The target is a C40 family peptidase from Rhodococcus: MSLLQPTIAPLHIAPPDQVPAVPFESPAPVVSQFNADPIEQAPLPLTAPTHGQQALAAAESKLGAPYVWGETGPDSFDCSGLAQWAYMQAGVSIPRTTYDQAVGGVPVSEQDLEPGDLVLFYGGEHVGLYAGNGEVVHAPTSGQSVKRAPLDSMPFYRARRY

The starting binder is a nanobody, numbered sequentially rather than by an antibody scheme: QVQLVESGGGLVQAGGSLRLSCAASGSISRIHQMGWYRQAPGKQRELVAAIIGGRFLNYADSVKGRFTISRDNAKNTVYLQMNSLKPGDTAVYYCNLLIRDRGRGYEYWGQGTQVTVSS

Modelled complex:
């Protein structure tokens, strides 16, 4: 009668063996947070986040980052650079300048704004991302940082959805 | 390359007026913004007034109704008319210019001019 090695007790949890090495070639649907704690995983939404929602989340991750004219991130931004960088995090390429951003995507009326929509102000001289609840996230100007602002604090020009 | 030269600073009693000028020279391409910032000792530089896209005016709340920004397009000169000055307006005032040239953004600052408002 050969003795089977006793089953290893599940007390080998001490090391962080949480990761079977996740190689780069893992085909990664959005399951990267699957190893996250179950409480932070409220039931998954019925739909995936929109590109706008993803871009807005990226822009919000940069609140407090300095405004620098001509910069596109990741550490400093101008207004259209923040918008471009934010959409790049969502896998969407949008143009560099506010002028080109103002004519791309599809037009959106002010009353139909959704999170992540680009809002152009000052006749197309400035841009922010709509954050819901009458607010935008934007890189305002030199000497300031990425912040939230009321939508009605700047003269509305148009909005675009990418 | 662009140079900004401020003038018009000085000492003035509270309630008085000053007019600042900023002349821009050099290779000036599409101007996005011309404006004035100020910095008091021990404080961060703050926006005072700007002309955006050559026509939209933006003012800090602390100066609305007292300060007026304007420009002379032919001379690439921006002005700040400062009326009803208060001791709290004491600062170094800096001219700022944001331009776009061949898809790149450039930012220029003047050397600053002192404004001192005595009580």

All structures and changes in binding described here are computational predictions, not measurements.

## Candidate 1: F56V

F56, in the binder's CDR2, lies against the target's Y122, G123 and P155. Shortening it to valine is expected to reduce affinity sharply, and the candidate has no reliable binding pose. An aromatic ring can cover a tyrosine, a proline and the exposed backbone of a glycine at once, whereas valine probably cannot span them. The starting sequence remains the working design.

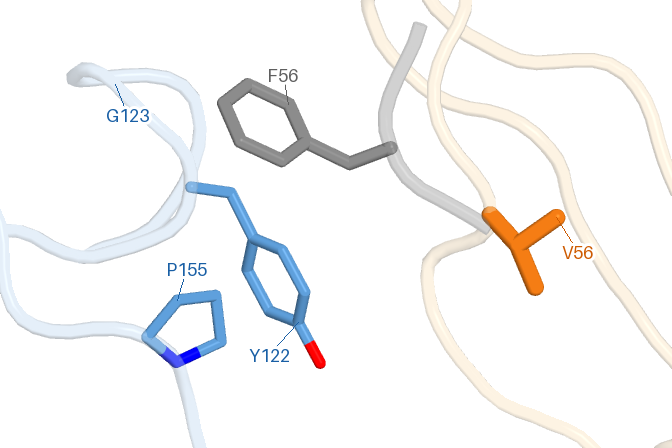
F56V laid onto the starting pose near target Y122, G123 and P155, with the old side chain gray, the new one orange and target residues blue. Each close-up shows one of several predicted models, with close polar atoms joined by dashes; the text follows the consensus of the predictions, so the two can differ.

## Candidate 2: L98F

In CDR3, L98 packs against the target's W69. With phenylalanine here, the modelled interface deteriorates severely, and no dependable pose emerges. Pairing one aromatic ring with another can be favorable, but the space beside W69 may be too confined for a broad, rigid side chain. Leucine stays.

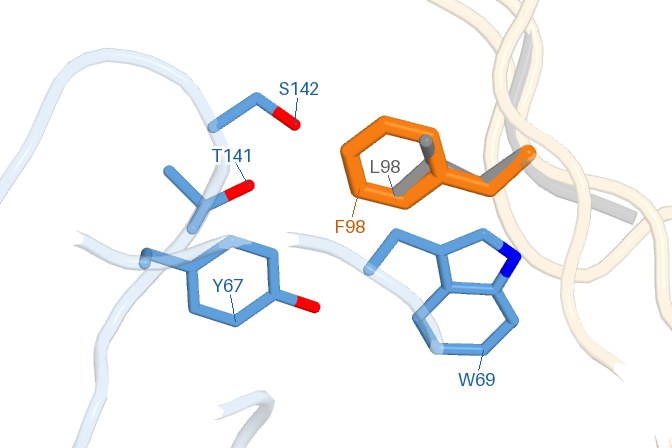
L98F laid onto the starting pose, with target Y67, W69, T141 and S142.

## Candidate 3: R100I

R100, also in CDR3, only grazes the target's W69 and T97. Its mutation to isoleucine is predicted to be very harmful, leaving the binder's placement uncertain. Such faint contacts do not explain so large a loss, although a β-branched, hydrophobic residue might disturb the loop where its neighbor I99 hydrogen-bonds to W69. The mutation is dropped.

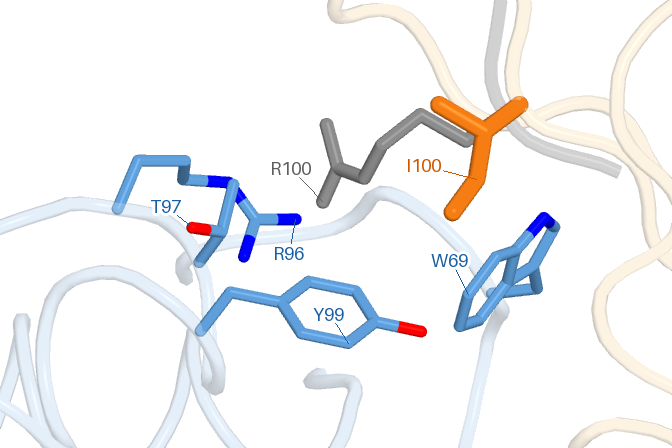
R100I laid onto the starting pose, with target W69, R96, T97 and Y99.

## Candidate 4: G105F and Y106I

Two adjacent CDR3 residues change together: G105, which brushes the target's W69, and Y106, whose backbone hydrogen-bonds to it. Predicted affinity decreases steeply, and the complex cannot be modelled with confidence. A backbone bond needs no particular side chain, but it does need the loop in the proper shape, which either mutation could upset. Their effects cannot be separated, and neither is kept.

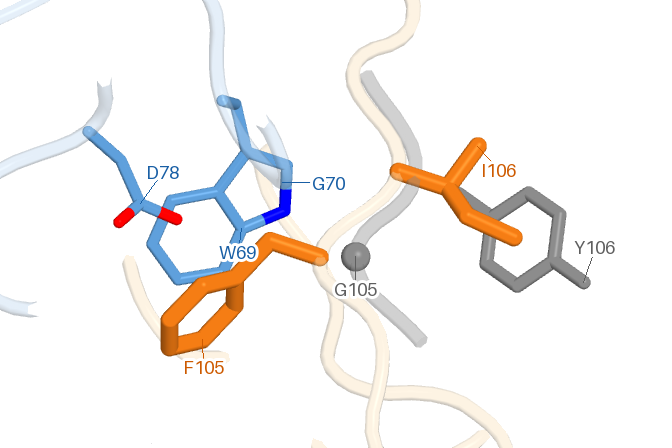
G105F and Y106I laid onto the starting pose, with target W69, G70 and D78.

## Candidate 5: R30Y and L98M

R30, in CDR1, makes only marginal contact with the target's Y99, while L98 rests on the target's W69. Changing them to tyrosine and methionine, respectively, is expected to enhance affinity.

In a shifted pose, Y30 packs against the target's Y99 and E125 and hydrogen-bonds to both. M98 preserves the packing on W69, and the binder's W109 now meets the target's S142. Tyrosine offers a flat surface and a hydroxyl suited to a carboxylate, while flexible methionine may adapt to a space that phenylalanine could not. Neither can be credited alone, and both enter the working design.

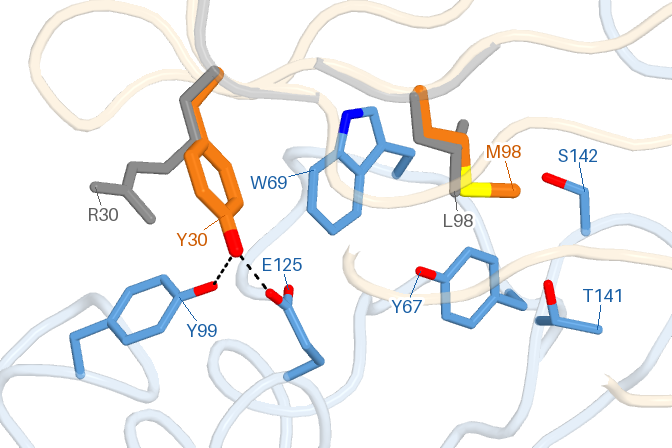
R30Y and L98M, with the old binder laid onto the new pose, among target Y67, W69, Y99, E125, T141 and S142.

## Candidate 6: F56Y

This mutation adds a hydroxyl to the CDR2 ring that covers the target's Y122, G123 and P155. Predicted affinity is essentially unchanged. Y56 retains that packing and hydrogen-bonds to the backbone of G123, and as the pose shifts, the binder's Q33 regains a hydrogen bond to the target's T141. The ring seems to be what matters, perhaps because the new bonds merely replace bonds to water. The working design keeps F56.

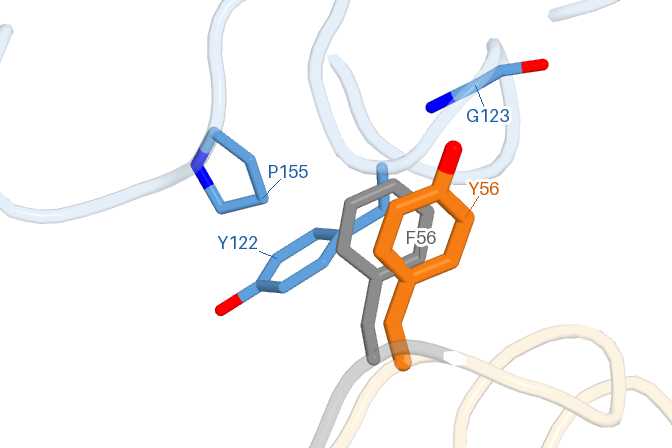
F56Y beside target Y122, G123 and P155.

## Candidate 7: H32Y and Q33S

In CDR1, H32 packs against the target's W69 and E125 and hydrogen-bonds to E125, while Q33 lightly touches the target's T141. The double mutation is predicted to be highly harmful, and no trustworthy pose results. Tyrosine may be too long to reproduce histidine's fit, and serine may be too short to reach T141, but either change could be responsible. Both are discarded.

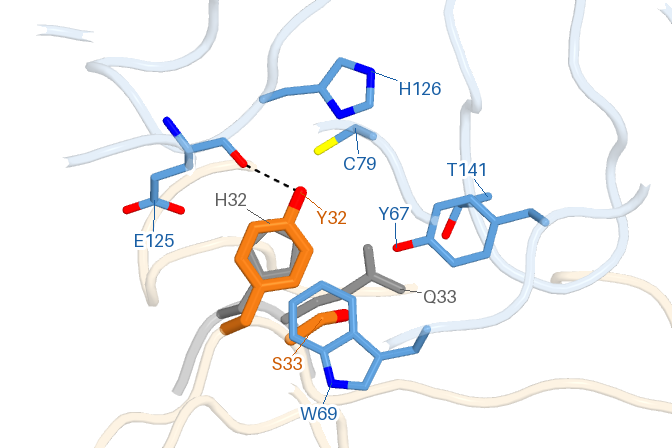
H32Y and Q33S, with target Y67, W69, C79, E125, H126 and T141.

## Candidate 8: G105Q

G105 has no side chain and makes only glancing contact between CDR3 and the target's W69. With glutamine in its place, the modelled interface improves.

Q105 packs on the target's W69 and G70 and hydrogen-bonds to D78 and R96. An amide both donates and accepts hydrogen bonds, so it can serve an acidic and a basic partner together, which probably explains the gain. The pose shifts, and the binder loses the packing of E107 on W69 and of W109 on S142, evidently an affordable price. G105Q joins the working design.

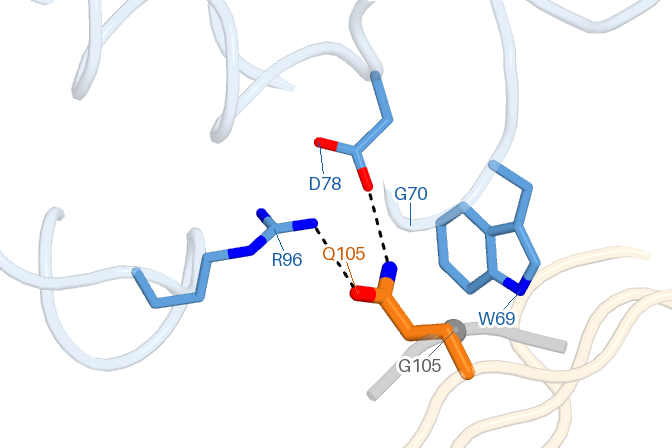
G105Q among target W69, G70, D78 and R96.

## Candidate 9: S29T

S29 lies in CDR1 and has no persistent contact with the target. Threonine here is predicted to be harmless, with no real benefit. T29 likewise stays clear of the target, although the pose shifts and the binder's W109 returns to the target's S142. A conservative change outside the contact surface probably has little to act on, and S29 is retained.

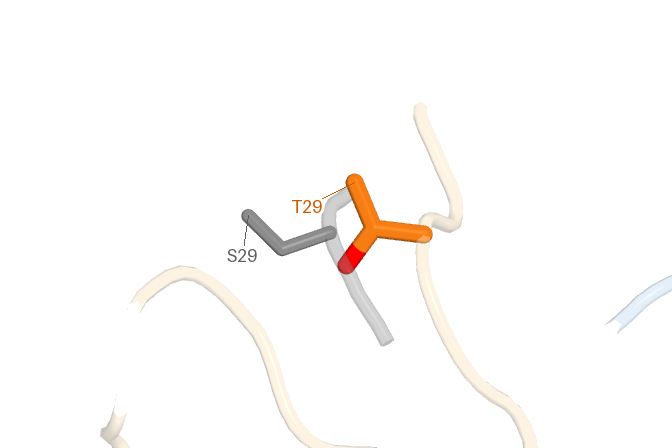
S29T, with no target residue close enough to be drawn.

## Candidate 10: N58R

N58 sits in CDR2, just within reach of the target's Y122. On mutation to arginine, predicted affinity decreases greatly. R58 only skims the target's Y122 and Q144, and the binder's E107 recovers its packing on W69 in a shifted pose. These contacts do not account for the loss, though a large cation brought to the interface without an acidic partner may be costly. N58 stays.

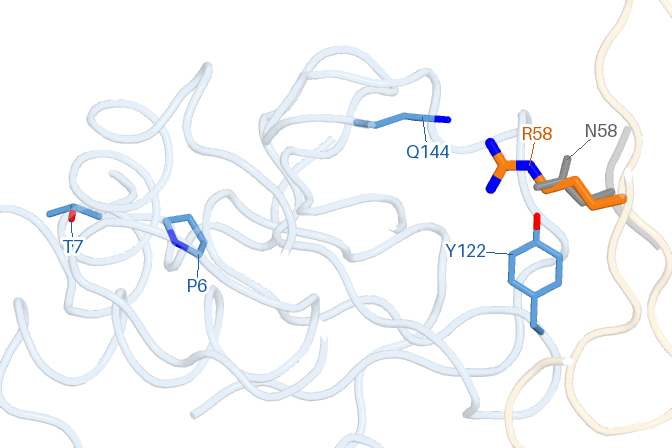
N58R near target P6, T7, Y122 and Q144.

## Candidate 11: F56Y

Tyrosine again replaces the F56 that rests on the target's Y122, G123 and P155, this time in a binder carrying Q105. The mutation is expected to leave affinity about where it was. The pose is different, yet Y56 packs on the same residues, now without the hydrogen bond to G123. This supports the inference that the ring does the work and the hydroxyl is incidental. The working design is unchanged.

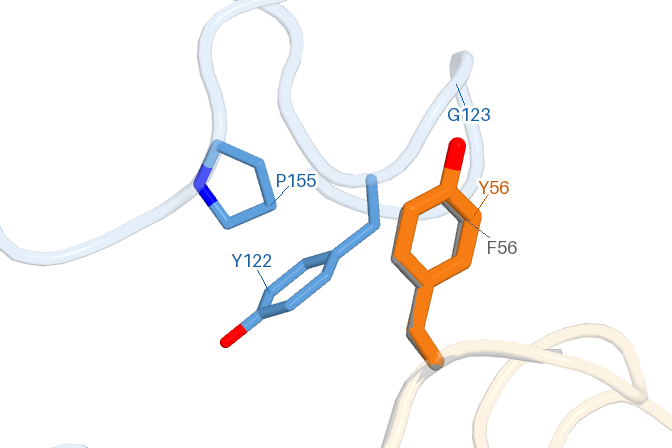
F56Y, with the old binder laid onto the new pose, beside target Y122, G123 and P155.

## Candidate 12: F56Y and N58R

These CDR2 mutations are now combined, altering both the ring on the target's Y122, G123 and P155 and the asparagine at the fringe of Y122. The modelled interface deteriorates drastically, with no credible pose. Since F56Y alone is neutral and N58R alone is predicted to be very harmful, arginine is the likelier cause. The pair is set aside.

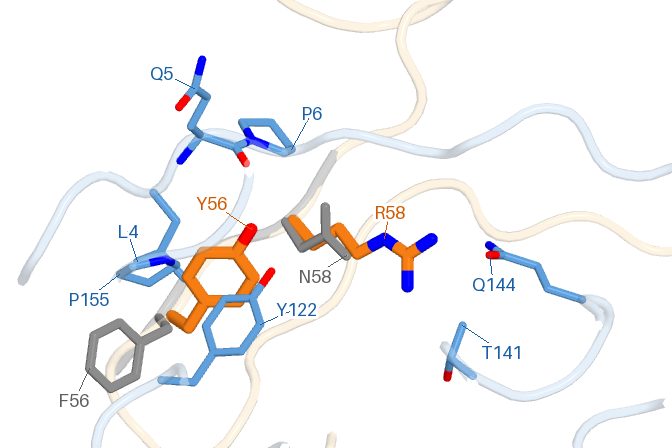
F56Y and N58R laid onto the working design's pose, with target L4, Q5, P6, Y122, T141, Q144 and P155.

## Candidate 13: I52H

I52, in CDR2, packs against the target's Y122 and E125. Histidine at this position is expected to reduce affinity substantially, and the binder can no longer be placed reliably. Although histidine could in principle bond to a glutamate, its flat, polar ring is probably a poor substitute for isoleucine's compact hydrocarbon surface. I52 is kept.

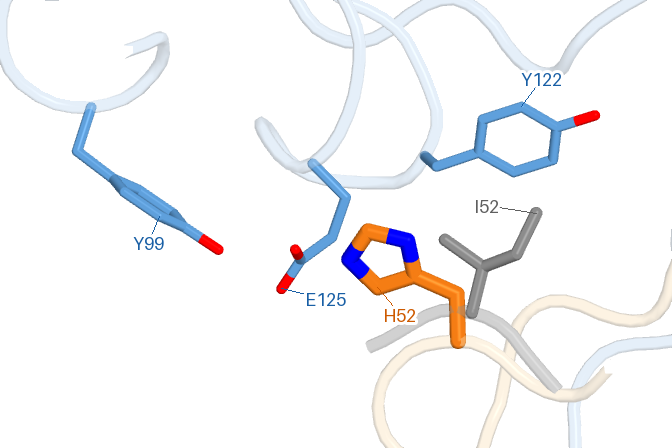
I52H laid onto the working design's pose, with target Y99, Y122 and E125.

## Candidate 14: M98T

In the working design, M98 of CDR3 packs on both W69 and S142 of the target. Threonine is predicted to be severely harmful here and yields no convincing pose. Being short, β-branched and partly polar, it probably leaves the space beside W69 underfilled. With leucine and methionine accommodated but phenylalanine and threonine not, the site appears to need a medium-sized, pliable hydrophobic residue. Methionine remains.

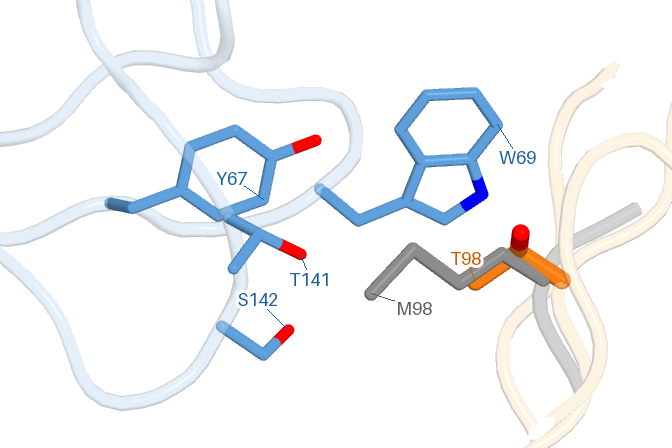
M98T laid onto the working design's pose, with target Y67, W69, T141 and S142.

## Candidate 15: L57P

L57 follows F56 in CDR2 but makes no lasting contact with the target. When it becomes proline, predicted affinity increases. P57 does not engage the target either, but the pose shifts and the binder's R100 now packs on the target's W69. Direct contacts at position 57 cannot explain the gain; proline restricts the backbone and may steady the segment that presents F56. L57P is carried into the working design.

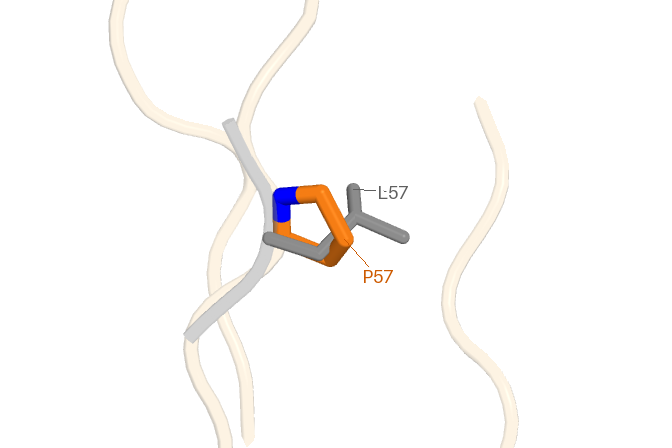
L57P, with the old binder laid onto the new pose and no target residue close enough to be drawn.

## Candidate 16: G53N

G53, in CDR2, makes slight contact with the target's E125. Replacing it with asparagine is expected to reduce affinity considerably. N53 does pack against E125, but the pose shifts, and the binder's Y30 loses its packing on E125 while F56 loses P155. The added side chain seems to push more valuable residues out of position, so glycine is retained.

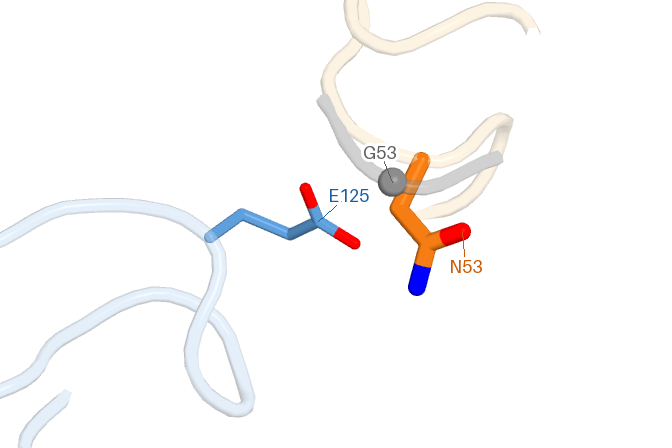
G53N beside target E125.

## The resulting design

The best design is candidate 15, which carries R30Y, L57P, L98M and G105Q. Its interface is modelled with confidence, and its predicted affinity is far higher than that of the starting nanobody.

Its sequence is: QVQLVESGGGLVQAGGSLRLSCAASGSISYIHQMGWYRQAPGKQRELVAAIIGGRFPNYADSVKGRFTISRDNAKNTVYLQMNSLKPGDTAVYYCNLMIRDRGRQYEYWGQGTQVTVSS

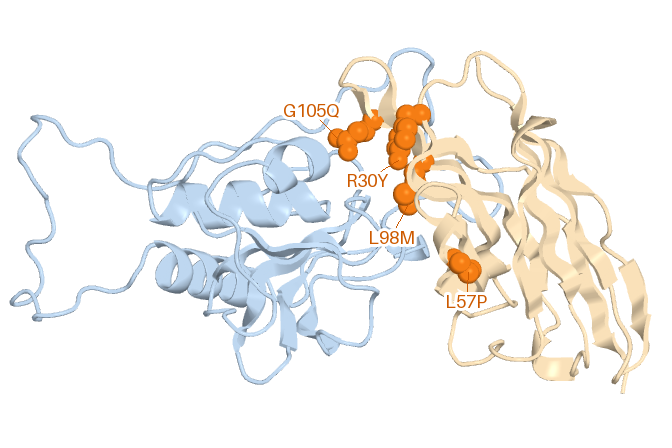
The whole final complex, with the target pale blue, the binder pale orange and the side chains that differ from the start as orange spheres.

## What the target asks of a binder

The predictions favor a binder that surrounds the target's W69. The binder's H32, M98, R100 and Q105 pack against it, and the backbones of I99 and Y106 hydrogen-bond to it. Position 98 suits a flexible hydrophobic chain such as methionine or leucine, and position 105 an amide long enough to reach the target's D78 and R96.

Around the target's E125 and Y122, the predictions favor hydrogen-bonding rings at binder positions 30 and 32, aliphatic packing at 52 and glycine at 53. Position 56 needs an aromatic ring, either phenylalanine or tyrosine, across the target's Y122, G123 and P155, and proline is favored next to it at 57. The binder's Q33, framework Y37 and E107 complete the interface with hydrogen bonds to the target's T141 and S142.

The changes to avoid are those predicted to be costly: shrinking the ring at 56, phenylalanine or threonine at 98, histidine at 52, asparagine at 53, arginine at 58 and isoleucine at 100, along with the pairs H32Y with Q33S and G105F with Y106I. A new contact appears worthwhile only when it leaves the main packing in place.